# Side-chain changes in a minibinder against a YbgC/FadM family thioesterase

Target, a YbgC/FadM family acyl-CoA thioesterase from the Terrabacteria group: MYTYTHHRKVAYHETDKMGITHHANYVKFLEEARVGYLESIGLPFQLFESRGVTSPVVGIQIEYHHPSTFGDELLIAVVVTKYTGVRYEVAYEITQASDGAQVAVASSKHCFLAESKVVSLKKACPDLHETFSRRIAEA

Starting minibinder, 79 residues: SRELRREFRRVARELRSPEFERRLEEAVRRHPEQAEAIRDSADKAQAFAQIAEQQGPRASDSSLETVIRLYRELMRLMQ

Modelled complex:
């Protein structure tokens, strides 16, 4: 399976009064990482949008294991674990760049919409479907 | 720990094997009402094992423990 690693630092405004990253901000970090993953396989969000396709989040699960703080560099490993052309699923691991400590693990589920209806990429955008299918399977 | 890393390597090797894929198919056939749960559990265990392997020596004990936990949960579902 193709793995992409997203790098980002925790910003001051992302932390609470005690300097700890607020748990809700990890959801935004997952989105950043997923956007980066799609760009890395040649499928930036702008390309889907140009075809009238969006891909909303249907569900997210996160397990928090260790806190992070302002200035920490986080590595977010991203793998697409399932792709049907209608839906896909993503697994994430967030680690501290400094020592590899596991900050969180997560998963998310997505579908594809066109004209506010669930669609298959195979039918709606066969070229994007081919790229998605091929690139997510690469080692 | 050395023992944890040894167990992780055995689990990761198994999760990549063709024999595991055959056992997974057999378990799905035995448990048709749980087929989706079994396949989803396998997908997660395989994904996190791959992530940990790519980290190599930098993989934390927590990362390895997550893989082993997911593997054990999968084995229970496949019984």
């Amino acid at each position: 399976m193709y793995t992409y690693t997203h790098h980002r630092k925790v910003a001051y405004h992302e932390t609470d009064k005690m300097g700890i990253t607020h748990h809700a901000n990890y959801v935004k970090f997952l989105e950043e990482a997923r956007v980066g993953y799609l760009e890395s396989i040649g499928l930036p969000f702008q390309l889907f949008e140009s075809r009238g396709v969006t891909s909303p989040v249907v569900g997210i699960q996160i397990e928090y294991h260790h806190p992070s703080t302002f200035g920490d560099e986080l590595l977010i490993a991203v793998v697409v674990t399932k792709y049907t052309g209608v839906r896909y699923e993503v697994a994430y691991e967030i680690t501290q760049a400094s020592d590899g400590a596991q900050v969180a693990v997560a998963s998310s589920k997505h579908c594809f919409l066109a004209e506010s209806k669930v669609v298959s990429l195979k039918k709606a955008c066969p070229d994007l479907h081919e790229t998605f299918s091929r690139r997510i399977a690469e080692a | 720990s050395r023992e944890l890393r040894r167990e992780f390597r055995r689990v990761a090797r198994e999760l990549r094997s063709p024999e595991f894929e055959r056992r997974l198919e057999e378990a799905v056939r035995r448990h048709p009402e749980q087929a989706e749960a079994i396949r989803d559990s396998a997908d997660k265990a395989q994904a996190f094992a791959q992530i940990a392997e790519q980290q190599g020596p930098r993989a934390s004990d927590s990362s390895l423990e997550t893989v082993i936990r997911l593997y054990r949960e999968l084995m229970r579902l496949m019984q």

The site is a stretch of the target's strands and nearby loops. Helix 3 of the binder lies across target Ala77, Val79 and Ala91 to Glu93, and reaches Met1, Thr3 and Lys82. Helix 4 meets target Glu63, Glu93 and Gln102.

All structures and binding outcomes here come from computational prediction, with none measured in an assay. Each step alters the best design so far, called the parent sequence.

## Step 1: K44S

The K44S mutant looks like a step backward in predicted binding. Binder Lys44, in helix 3, only grazes target Gln61 and Ser107, yet with serine the binder cannot be placed reliably. Such light contacts do not explain the loss.

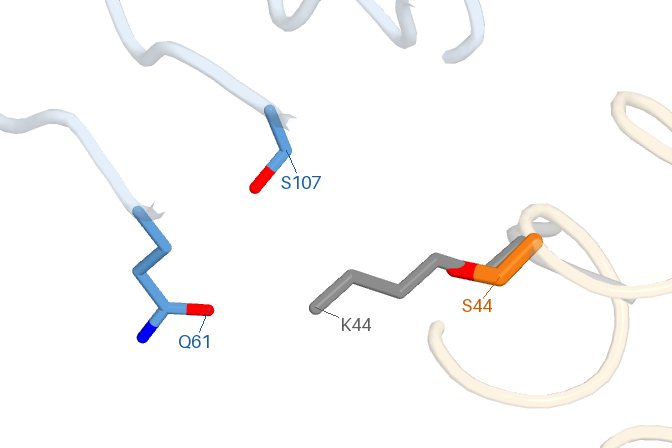
K44S near target Gln61 and Ser107, with the old side chain gray, the new one orange and target residues blue. Only one of the repeated predictions is pictured each time, with dashes for its possible hydrogen bonds; some don't hold up in repeat predictions, and the text doesn't count them.

## Step 2: A47N+R69Y

A47N+R69Y, when placed in the parent sequence, shifts predicted binding very unfavorably, and the pose becomes uncertain. Binder Ala47 in helix 3 rests against target Val79, while Arg69 in helix 4 forms a salt bridge with target Glu63. Asparagine brings a polar group to a nonpolar contact and tyrosine removes the charge, so either could be responsible.

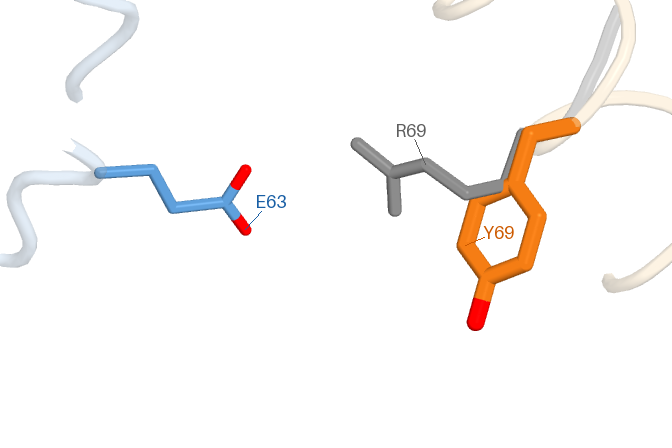
R69Y beside target Glu63, with the variant overlaid on the parent's pose.

## Step 3: R58L

Relative to the parent sequence, R58L makes the predicted interaction weaker. Binder Arg58, in the loop between helices 3 and 4, brushes target Ala97, and the leucine variant has no dependable pose. A long polar side chain may suit the neighboring target loop better, though this faint contact is thin evidence.

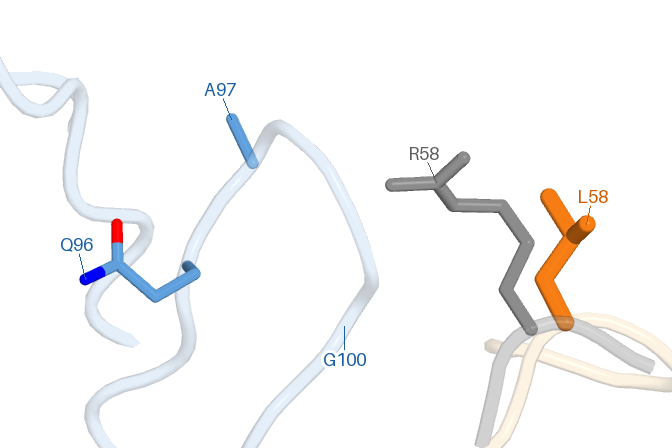
R58L with target Gln96, Ala97 and Gly100.

## Step 4: Q54N

The computed effect of Q54N on binding is unfavorable. Binder Gln54, in helix 3, hydrogen-bonds to target Thr3. Asparagine keeps the amide but is one carbon shorter, and the binder's placement becomes unclear, suggesting that reach matters here.

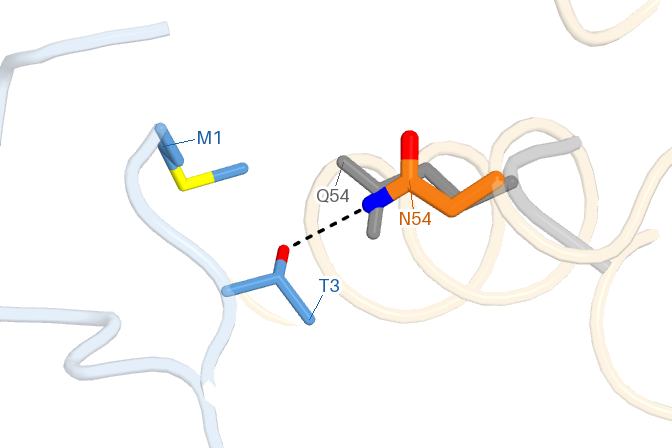
Q54N with target Met1 and Thr3.

## Step 5: S63E

The S63E mutant looks like a large setback for predicted binding and yields no trustworthy pose. Binder Ser63, in helix 4, hydrogen-bonds to target Glu93. Glutamate replaces a small donor with a larger, negative group, which probably both crowds and repels that carboxylate.

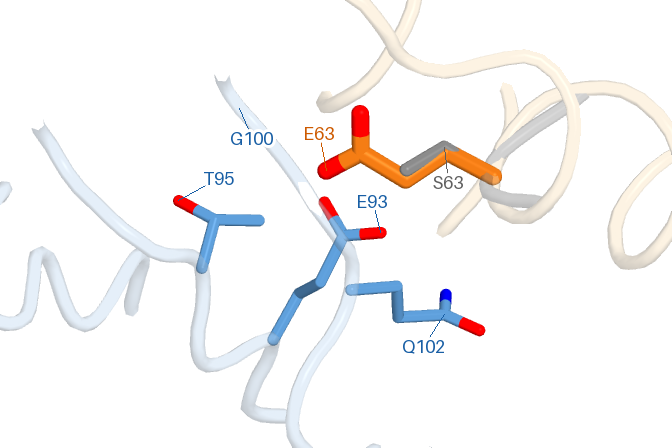
S63E superimposed on the parent's pose, among target Glu93, Thr95, Gly100 and Gln102.

## Step 6: S63A

Placed in the parent sequence, S63A shifts modelled binding unfavorably, though less than glutamate does. Alanine adds neither bulk nor charge, yet the pose is again uncertain. The hydroxyl that binder Ser63 offers to target Glu93 therefore appears useful in itself.

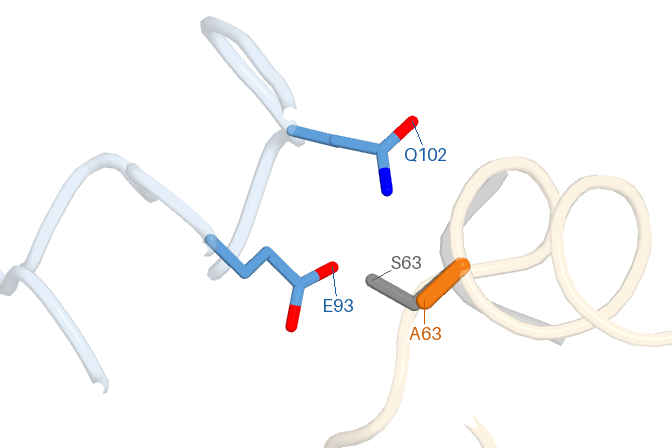
S63A with target Glu93 and Gln102.

## Step 7: A47E

A47E makes the predicted interaction much weaker than that of the parent sequence, leaving no reliable pose. The methyl group of binder Ala47 sits against target Val79, where a larger, charged side chain would probably be cramped and poorly hydrated. This position may also account for some of the loss in step 2.

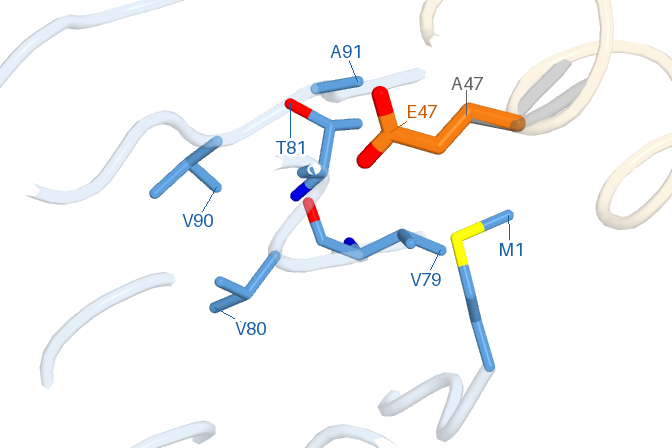
A47E overlaid on the parent's pose, near target Met1, Val79, Thr81 and Ala91.

## Step 8: I51F

The predicted effect of I51F on binding is favorable. Binder Ile51, in helix 3, touches target Ala77 and Val79. Phenylalanine keeps both and extends to target Thr3, Val78, Ala91, Tyr92 and Glu93, while binder Phe48 gives up its contact with Ala91. The broad ring seems to cover these strands more fully than isoleucine can. I51F joins the parent sequence.

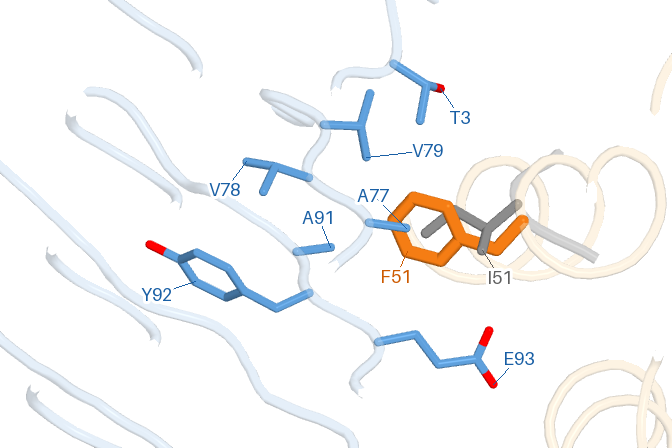
I51F with target Thr3, Ala77 to Val79 and Ala91 to Glu93.

## Step 9: F51Y+S63G

The F51Y+S63G mutant looks like a long step backward in computed binding, with no settled pose. Tyrosine adds a hydroxyl to the closely surrounded ring of binder Phe51, and glycine removes the hydrogen bond to target Glu93 and may loosen helix 4. Since losing the Ser63 hydroxyl is already unfavorable, tyrosine cannot be judged separately.

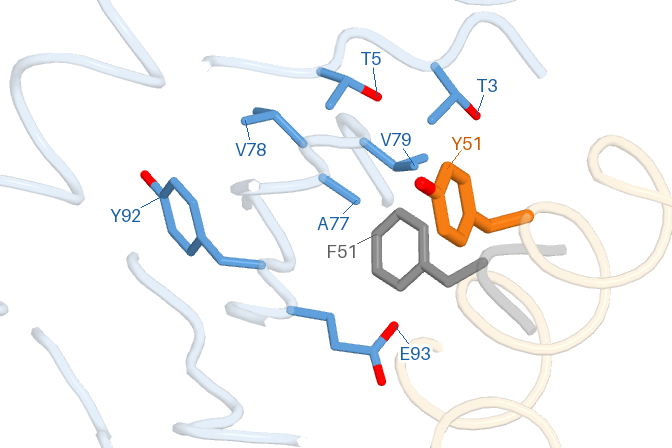
F51Y with target Thr3, Ala77, Val79, Tyr92 and Glu93.

## Step 10: D43R+Q54R

D43R+Q54R, introduced into the parent sequence, shifts predicted binding very favorably. In helix 3, binder Asp43 scarcely reaches target Met1 and Thr81, whereas Arg43 lies against Thr81, despite the like charge of target Lys82 nearby. Binder Gln54 rests on target Thr3 in this parent, and Arg54 does the same.

The longer side chains may cover the site better, and the added positive charge may suit its glutamates, but neither change is tested alone. Both are carried forward.

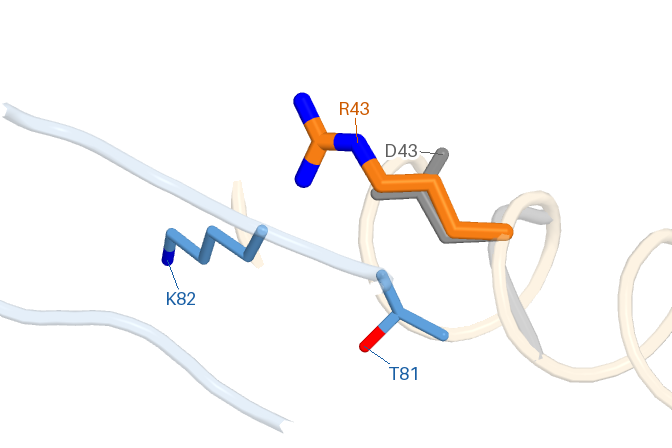
D43R beside target Thr81 and Lys82.

## Step 11: S60N

Compared with the parent sequence, S60N makes the modelled interaction much weaker, and no clear pose emerges. Binder Ser60, in the loop before helix 4, lightly touches target Gly100, Ala101 and Gln102; in the starting design it hydrogen-bonds to the Gly100 backbone. Asparagine may be too large where the loops meet, though these contacts hardly explain so great a loss.

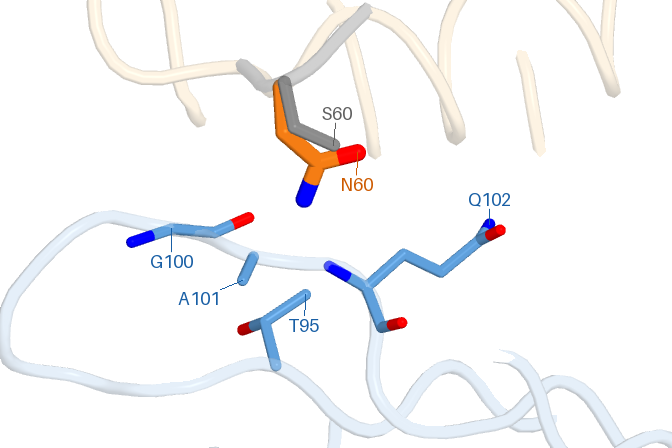
S60N superimposed on the parent's pose, near target Thr95 and Gly100 to Gln102.

## Step 12: Q50S+R54Q

The computed effect of Q50S+R54Q on binding is unfavorable. Binder Gln50, in helix 3, lies along target Met1 and hydrogen-bonds to its backbone and to Thr3; serine retains only a glancing contact with Thr3. The restored Gln54 hydrogen-bonds to Thr3, while the salt bridge from binder Asp40 to target Lys82 disappears. A looser hold on the target's N-terminus is a plausible cause, but the loss of Arg54 may also contribute.

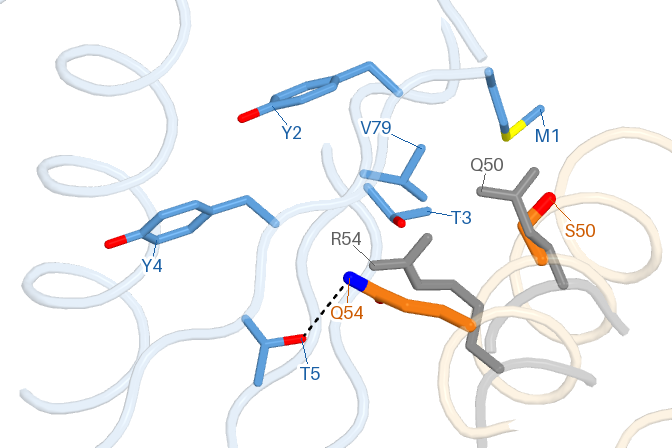
Q50S+R54Q with target Met1 to Thr5 and Val79.

## Step 13: Q55A

The Q55A mutant looks like an improvement in predicted binding. Binder Gln55, in helix 3, hydrogen-bonds to target Glu93, whereas alanine makes no lasting target contact. The contacts alone do not explain the gain. Alanine may stabilize the helix or ease crowding around Glu93, which binder Ser63 still engages. Q55A joins the parent sequence.

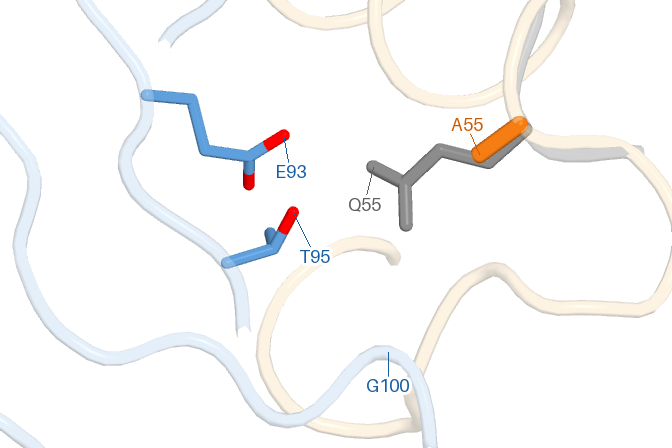
Q55A with target Glu93, Thr95 and Gly100.

## Step 14: F51N+R69L

In the parent sequence, F51N+R69L shifts predicted binding very unfavorably and leaves the pose undefined. Asparagine replaces the ring covering target Ala77 to Val79 with a small polar group, and leucine cannot form a salt bridge with target Glu63. Both losses are plausible causes, and their shares are unknown.

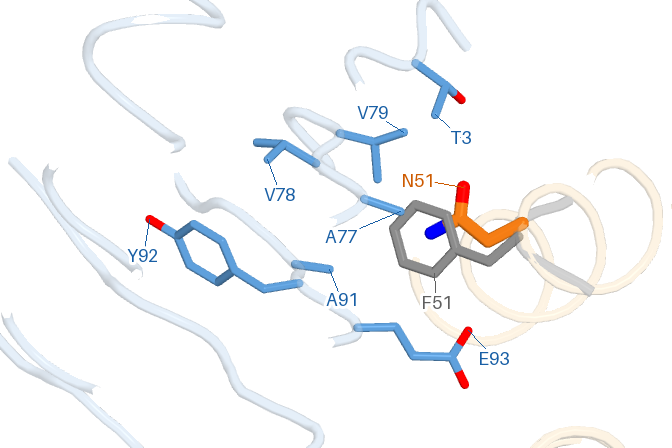
F51N overlaid on the parent's pose, among target Thr3, Ala77 to Val79 and Ala91 to Glu93.

## Step 15: E36W+S63Y

Relative to the parent sequence, E36W+S63Y makes the computed interaction far weaker, with no credible placement. Binder Glu36, in helix 3, forms a salt bridge with target Lys82 that tryptophan cannot keep. Tyrosine retains a hydroxyl at binder position 63, but probably holds it too far out for target Glu93. Either change could drive the result.

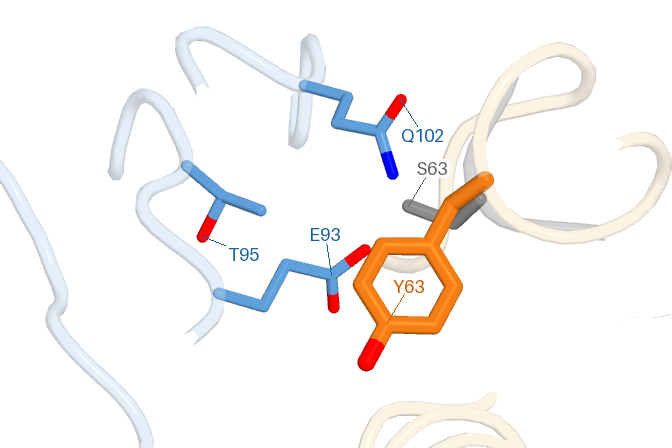
S63Y superimposed on the parent's pose, with target Glu93, Thr95 and Gln102.

## Step 16: F48L

The predicted effect of F48L on binding is unfavorable. Binder Phe48, in helix 3, covers target Tyr92, Glu93 and Val105, but leucine reaches only Val105. Binder Glu36 and Asp40 switch their salt bridges from target Lys82 to Lys109, Arg43 comes against Lys82, and Arg58 loses a hydrogen bond to the target's Ala97 backbone. These scattered shifts suggest that the ring helps seat the whole helix.

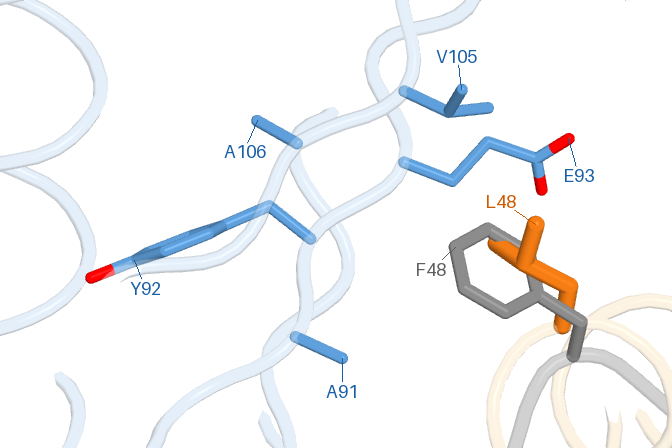
F48L with target Ala91 to Glu93, Val105 and Ala106.

## Step 17: Q50V+F51G

The Q50V+F51G mutant looks like a major step backward in modelled binding and cannot be positioned with confidence. Valine cannot make the hydrogen bonds of binder Gln50 to target Met1 and Thr3, and glycine removes the adjacent ring altogether. Both are also less favorable in a helix, so the loss may have several sources.

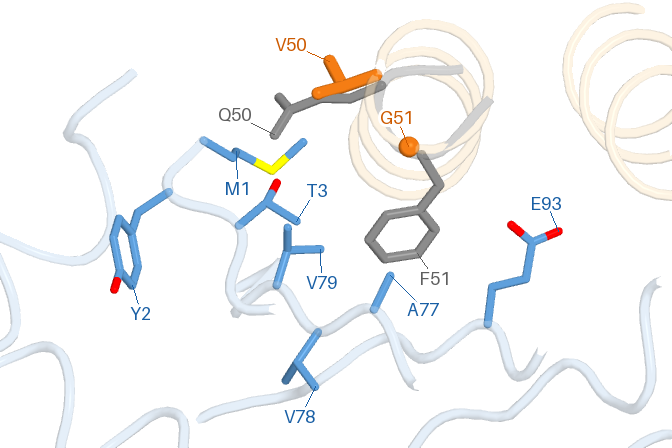
Q50V+F51G overlaid on the parent's pose, near target Met1 to Thr3, Ala77 to Val79 and Glu93.

## Step 18: S63T

S63T, when placed in the parent sequence, shifts predicted binding unfavorably. Threonine preserves the hydrogen bond from binder position 63 to target Glu93 and also presses against that residue. The added contact brings no benefit, perhaps because the branched side chain crowds the site or suits helix 4 less well.

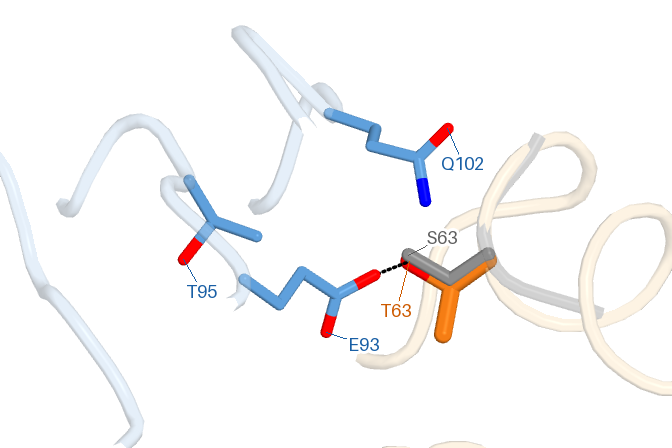
S63T with target Glu93, Thr95 and Gln102.

## The final design and what the target favors

The best design carries D43R+I51F+Q54R+Q55A. Its predicted binding is far better than that of the starting design, and its interface is modelled with confidence.

Final sequence: SRELRREFRRVARELRSPEFERRLEEAVRRHPEQAEAIRDSARKAQAFAQFAERAGPRASDSSLETVIRLYRELMRLMQ

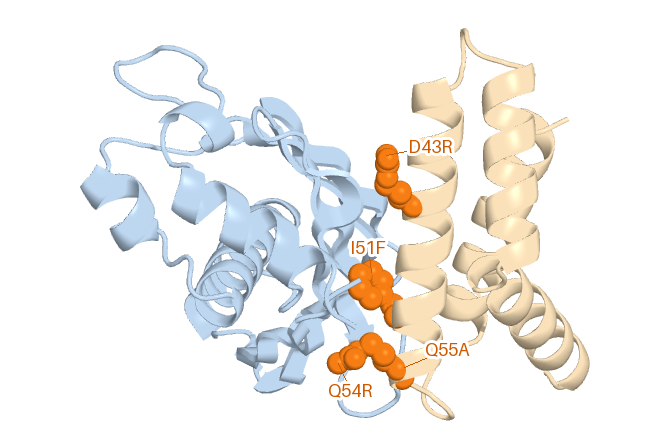
The final complex, with the target pale blue, the binder pale orange and side chains that differ from the start as orange spheres.

The predictions favor an aromatic core on helix 3, with binder Phe51 over target Ala77 to Val79 and Ala91 to Glu93, and Phe48 beside it reaching target Val105. Isoleucine at 51 and leucine at 48 cover less and do worse. Binder position 47 favors alanine over the larger, charged glutamate.

Around this core, the predictions favor long polar side chains: binder Gln50 for target Met1 and Thr3, and Arg43 and Arg54, supported as a pair, for target Thr81 and Thr3. Binder Lys44 is also worth keeping, as is Arg58, which ends up hydrogen-bonded to the backbone of target Ala97 and Ser98. Salt bridges join binder Glu36 and Asp40 to target Lys82, and binder Arg69 to target Glu63, though no step isolates their value.

Small residues are preferred near target Glu93 and Gly100. Binder position 63 favors serine, with its unbranched hydroxyl side chain, position 60 favors serine over asparagine, and position 55 favors alanine even at the cost of a hydrogen bond. The predictions argue against shrinking either phenylalanine, enlarging these serines, or placing negative charge against target Val79 or Glu93.